The target is the iron-sulfur cluster assembly protein CyaY from Escherichia coli.

Target sequence: MNDSEFHRLADQLWLTIEERLDDWDGDSDIDCEINGGVLTITFENGSKIIINRQEPLHQVWLATKQGGYHFDLKGDEWICDRSGETFWDLLEQAATQQAGETVSFR

Starting minibinder sequence: SEKEEMRKELLKIFRKLIKKPGDLNKANIALFYIAEAIQKYTDLSMADLFEIASEVYQEGKEEYERNQ

In silico complex, binder last:
Amino acid sequence: MNDSEFHRLADQLWLTIEERLDDWDGDSDIDCEINGGVLTITFENGSKIIINRQEPLHQVWLATKQGGYHFDLKGDEWICDRSGETFWDLLEQAATQQAGETVSFR
Amino acid sequence: SEKEEMRKELLKIFRKLIKKPGDLNKANIALFYIAEAIQKYTDLSMADLFEIASEVYQEGKEEYERNQ
Repeated sequence: MNDSEFHRLADQLWLTIEERLDDWDGDSDIDCEINGGVLTITFENGSKIIINRQEPLHQVWLATKQGGYHFDLKGDEWICDRSGETFWDLLEQAATQQAGETVSFR
Repeated sequence: SEKEEMRKELLKIFRKLIKKPGDLNKANIALFYIAEAIQKYTDLSMADLFEIASEVYQEGKEEYERNQ
């Protein structure tokens, strides 16, 4: 994967998250902000999720209240390089916990 | 506060990282690795540290670009 391909695929990931949260209709407020390529999700209790890209590594990095995770693109999925869990599973688990209600991005 | 103190210290570190050959990408990678590695020695969450690191990166990058 070259740098242009990584940038495009990471942009698609960011767009998917942003669009889902812009359409968010759950019981609690969830705010999404993208600044300088970093995506910040803020929950009603003040906790956050930070999603960053590390372009030279071709990785997406996720930081939640529970921990930090690094993802490689393998096929068509972003896969945690430590656990093998998908980005969506880890994001949904953290967002659900921090929102206090089920949050899905897929 | 712990967040304000951490921001000050990470910004000092980032300024040193970026002064060497001026590679913003390497400095950014190093900044986030440092934030991640020190998390367990703080009362801050990983998200708190990444938020601080992202703010430090933006401030430090803007400062560096002004001085070029």

All structures and effects on binding described here are computed, not measured.

The first mutant, I29V+F50H, changes the binder's I29 in helix 2, which rests against the target's P56 and L57, and F50 in helix 3, which lies over the target's strand residues I50, W61 and A63. Introducing the pair gives no appreciable shift in predicted binding, and the starting sequence remains the working design. V29 keeps P56 but not L57, and H50 loses W61, while the binder's Y33 and M46 pick up the target's L57 and G68, respectively. The losses and gains may offset each other.

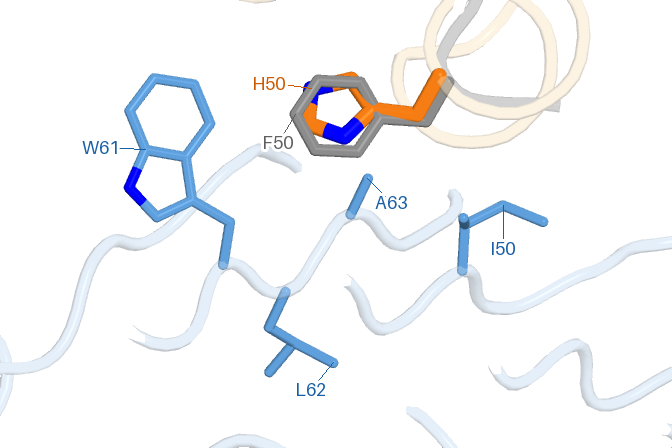
F50H with the target's I50, W61, L62 and A63, showing the old side chain in gray, the new one in orange and target residues in blue. Throughout, dashed lines are the polar contacts of just the one model drawn; the description keeps to bonds found in a majority of the models.

I29V alone shortens the side chain facing the target's P56 and L57. Upon this swap, the complex is predicted to form more readily, and the mutant becomes the working design. V29 holds both contacts and adds the target's Q54, and the binder's Y33 again reaches L57. The smaller branched residue may let helix 2 settle more snugly, and F50H appears to have canceled that benefit in the previous mutant.

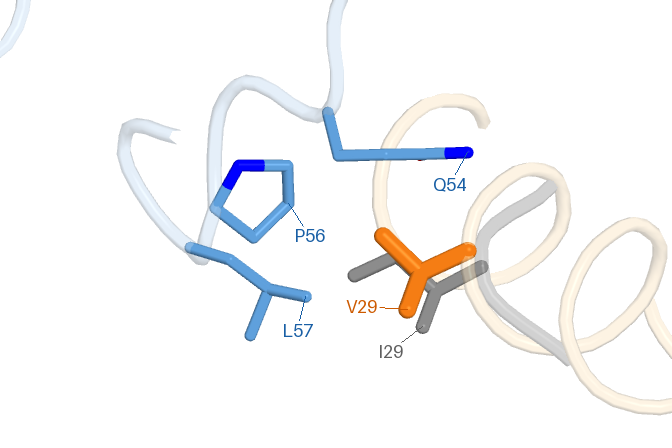
I29V with the target's Q54, P56 and L57.

N25K+F50Y+S54I alters N25 in helix 2, next to the target's P56, along with F50, over I50, W61 and A63, and S54 in helix 3, against V38. The predicted affinity exceeds that of the working design, and all three swaps are carried forward. K25 forms a salt bridge with the target's E55, Y50 extends the ring's contacts to L62, and I54 stays on V38, although the binder's A47 loses its backbone hydrogen bond to the target's T64. Charge pairing and added nonpolar surface are plausible causes, but no single swap can be credited.

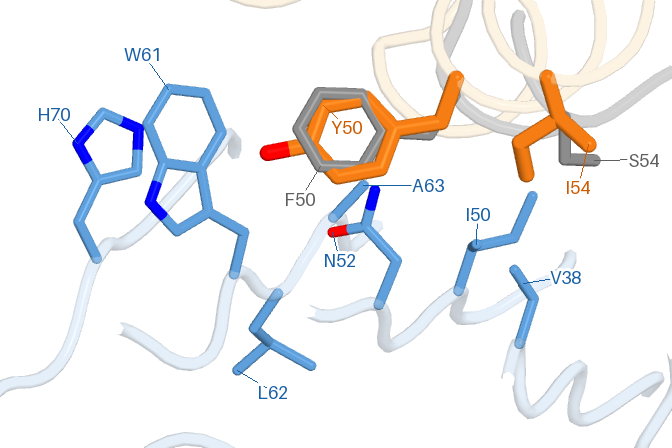
F50Y+S54I with target residues including V38, I50, W61, L62 and A63.

N28R replaces a helix 2 residue that only grazes the target's Q54. Its computed effect on binding is essentially null, and it is not kept. R28 makes hydrogen bonds to the target's N52 and Q54 and to the backbone of R53, but the binder's K25 and K26 come off P56, and V29 off Q54. The new polar bonds may only compensate for the packing they displace.

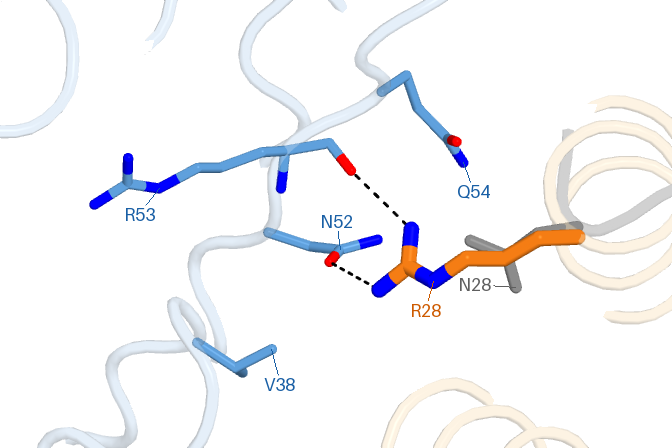
N28R with the target's V38, N52, R53 and Q54.

K25E reverses the charge of the binder lysine that pairs with the target's E55 and leans on P56. In this mutant, the modeled interaction is slightly weakened, so K25 stays. E25 sits near E55 with no salt bridge, and the binder's K26 and V29 lose P56 and Q54, respectively. Repulsion between the two carboxylates is the likely cost.

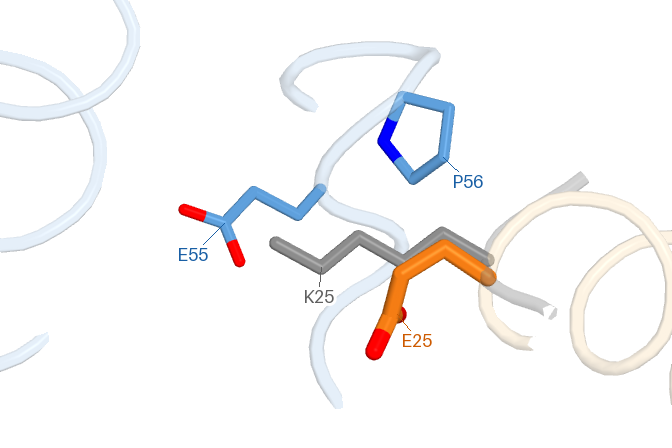
K25E with the target's E55 and P56.

Y33Q removes a helix 2 ring that touches the target's L57 and W61. Predicted affinity is roughly maintained relative to the working design, which is left unchanged. Q33 still meets W61 but no longer L57, suggesting that neither the ring nor its L57 contact is essential at this position.

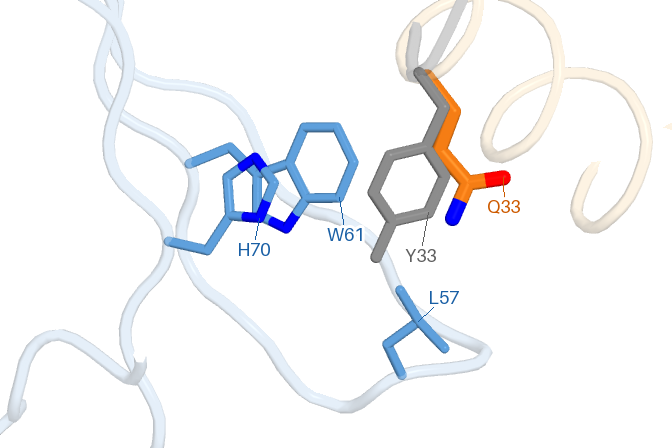
Y33Q with the target's L57, W61 and H70.

A47L enlarges a helix 3 residue tucked against the target's K48 and I50. The result is a decline in predicted binding, and alanine is retained. L47 additionally reaches the target's I49, A63 and T64, but the binder's neighboring M46 loses its hold on A63, G67 and G68. The bulkier side chain probably pushes M46 off the target, at a cost its own contacts do not repay.

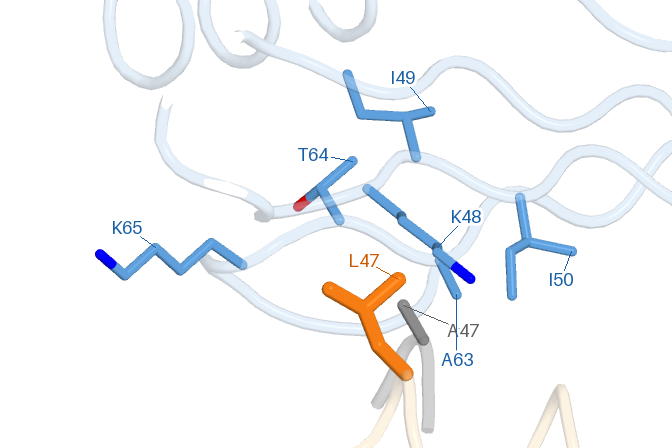
A47L with the target's K48, I49, I50, A63, T64 and K65.

K25D+N28F+Y50F changes the lysine paired with the target's E55, the asparagine at the edge of Q54, and the tyrosine covering I50, W61, L62 and A63. With these swaps, the complex is predicted to form far less readily, and none is adopted. D25 keeps P56 but loses the salt bridge, F28 lies against the target's N52 and Q54, and F50 gives up L62. An acidic residue near E55 is a likely contributor, although K25E cost much less and the three swaps are not separated here.

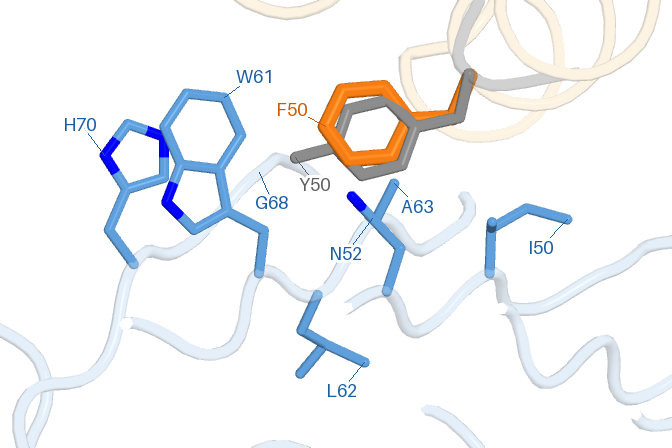
Y50F with target residues including I50, W61, L62 and A63.

E51W replaces a helix 3 glutamate that forms a salt bridge with the target's K48 and touches I50. The computed affinity about equals that of the working design, which keeps E51. W51 contacts only I50, while the binder's N28 gains a hydrogen bond to the target's Q54. The salt bridge may be worth little, or the large ring may make up for its loss.

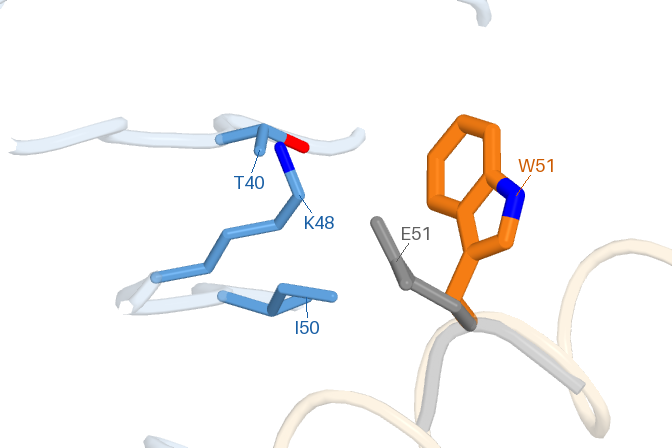
E51W with the target's T40, K48 and I50.

K16E+P21I changes two helix 1 residues of the binder, neither in sustained contact with the target. The predicted effect on binding is favorable, and both swaps enter the working design. E16 and I21 also stay clear of the target, and the binder's Y33 loses L57, so the contacts do not explain the gain. An effect on the binder's own fold is possible, since replacing proline changes local backbone preferences.

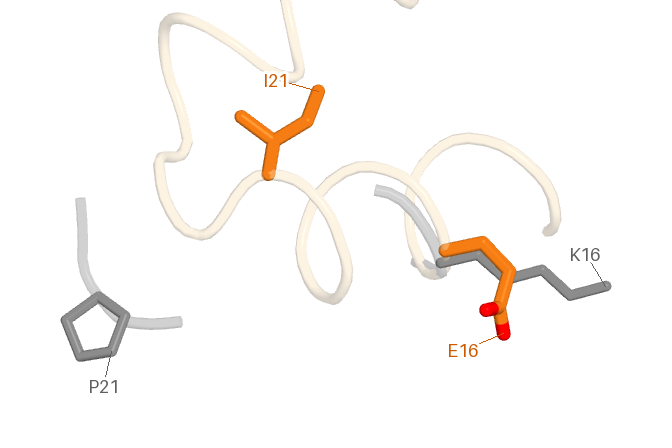
K16E+P21I, with no target residue near enough to be drawn.

N28Y+V29I+Y50F alters N28, marginally in contact with the target's Q54, together with V29, on Q54, P56 and L57, and Y50, on I50, W61, L62 and A63. The modeled interaction is preserved at about the same level, and the working design stands. Y28 hydrogen bonds to the target's N52 and rests on Q54, I29 loses Q54, and F50 trades L62 for N52. The backbone bond between the binder's A47 and the target's T64 also returns. Contacts seem to be redistributed with little net benefit.

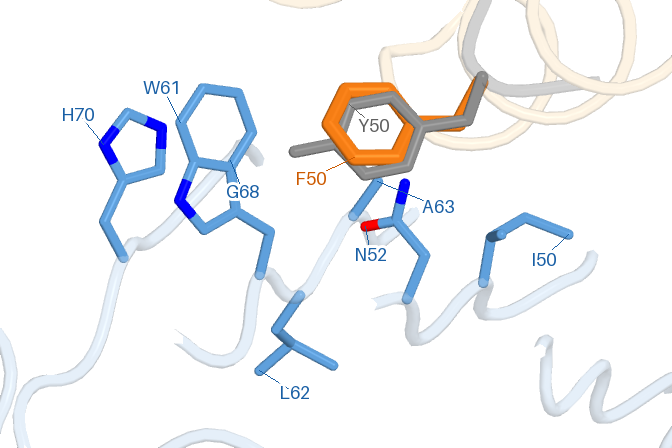
Y50F with target residues including I50, N52, W61, L62 and A63.

K25Y+F32E+M46V replaces the lysine paired with the target's E55, the helix 2 phenylalanine against W61, and the helix 3 methionine spanning A63, G67 and G68. Predicted affinity decreases sharply relative to the working design, and the mutant is dropped. Y25 touches E55 and P56 without a salt bridge, and V46 falls short of G68. E32 hydrogen bonds to the target's N52 and Q54 while remaining against W61. Partly burying a charge in place of a nonpolar ring is probably costly, though any of the three swaps could contribute.

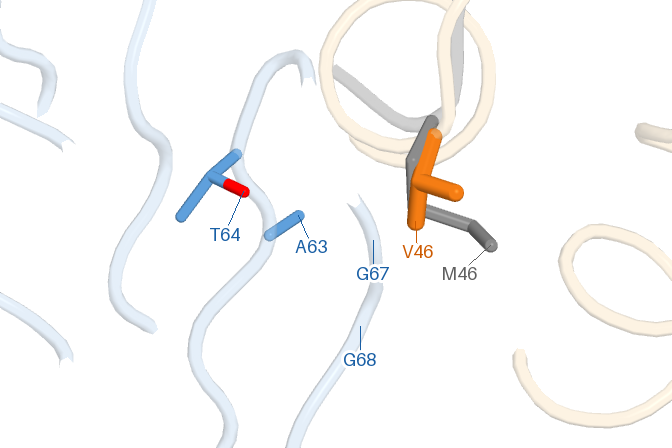
M46V with the target's A63, T64, G67 and G68.

N28F+F32M+Y50F changes the asparagine bordering the target's Q54, the phenylalanine on W61, and the tyrosine over I50, W61, L62 and A63. Together the swaps produce no clear shift in predicted binding and are not carried forward. F28 rests on Q54, while M32 and F50 keep the contacts of the residues they replace. Position 32 thus appears to accept another nonpolar side chain. The tolerance of N28F and Y50F here also points to K25D, without isolating it, as the main liability in K25D+N28F+Y50F.

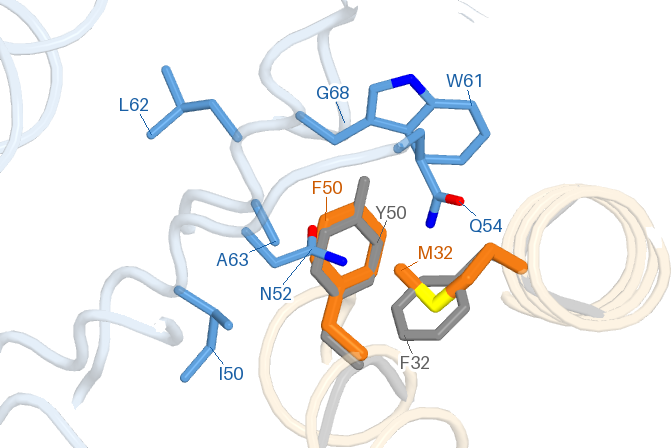
F32M+Y50F with target residues including I50, Q54, W61, L62 and A63.

K25N+Y50H exchanges the lysine on the target's E55 and P56 and the tyrosine on I50, W61, L62 and A63. The complex is predicted to form about as readily, and the working design is unchanged. N25 makes a hydrogen bond to E55 in place of the salt bridge, and H50 loses W61 and L62. Meanwhile, the binder's A47 regains its backbone bond to the target's T64, and the binder's S45 meets the target's K65, which may balance the losses.

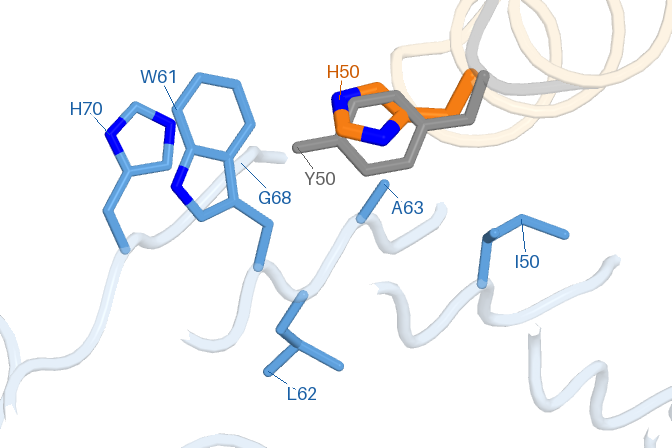
Y50H with target residues including I50, W61, L62 and A63.

The best design overall is K16E+P21I+N25K+I29V+F50Y+S54I. It is predicted to bind far better than the starting minibinder, and its interface is modeled with confidence.

Final sequence: SEKEEMRKELLKIFRELIKKIGDLKKANVALFYIAEAIQKYTDLSMADLYEIAIEVYQEGKEEYERNQ

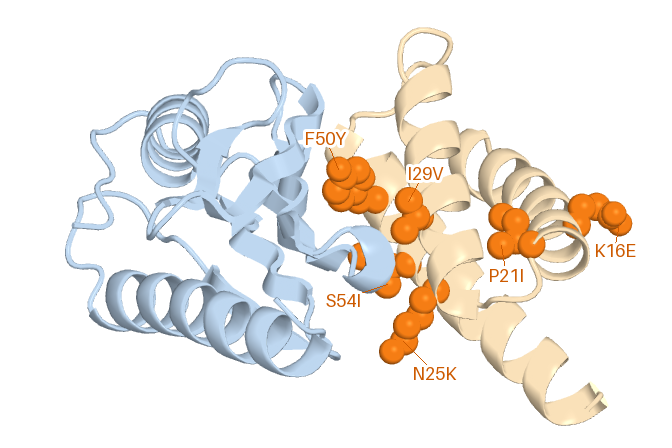
The final complex, with the target in pale blue, the binder in pale orange and side chains that differ from the start as orange spheres.

The predictions favor a binder that lays helices 2 and 3 over the target's strands around I50 and W61 and the adjoining E55, P56 and L57. On helix 2, they favor lysine at 25 opposite the target's E55, although a hydrogen-bonding asparagine is tolerated in combination, and a compact valine at 29 against P56 and L57. Position 32 suits a nonpolar side chain on W61, and the binder's E36, never varied, supplies a hydrogen bond to the target's H70.

On helix 3, the favored set is a long methionine at 46, a small alanine at 47, an aromatic ring at 50 and isoleucine at 54, with tyrosine at 50 not clearly separable from phenylalanine. Binder positions 28, 33 and 51 tolerate the single swaps tried without benefit, while E16 and I21 help as a pair from outside the interface. The predictions argue against an acidic residue at 25, extra bulk at 47 and, less certainly, a charge at 32 or a shorter side chain at 46. They give little reward for new contacts that come at the expense of a neighbor's packing.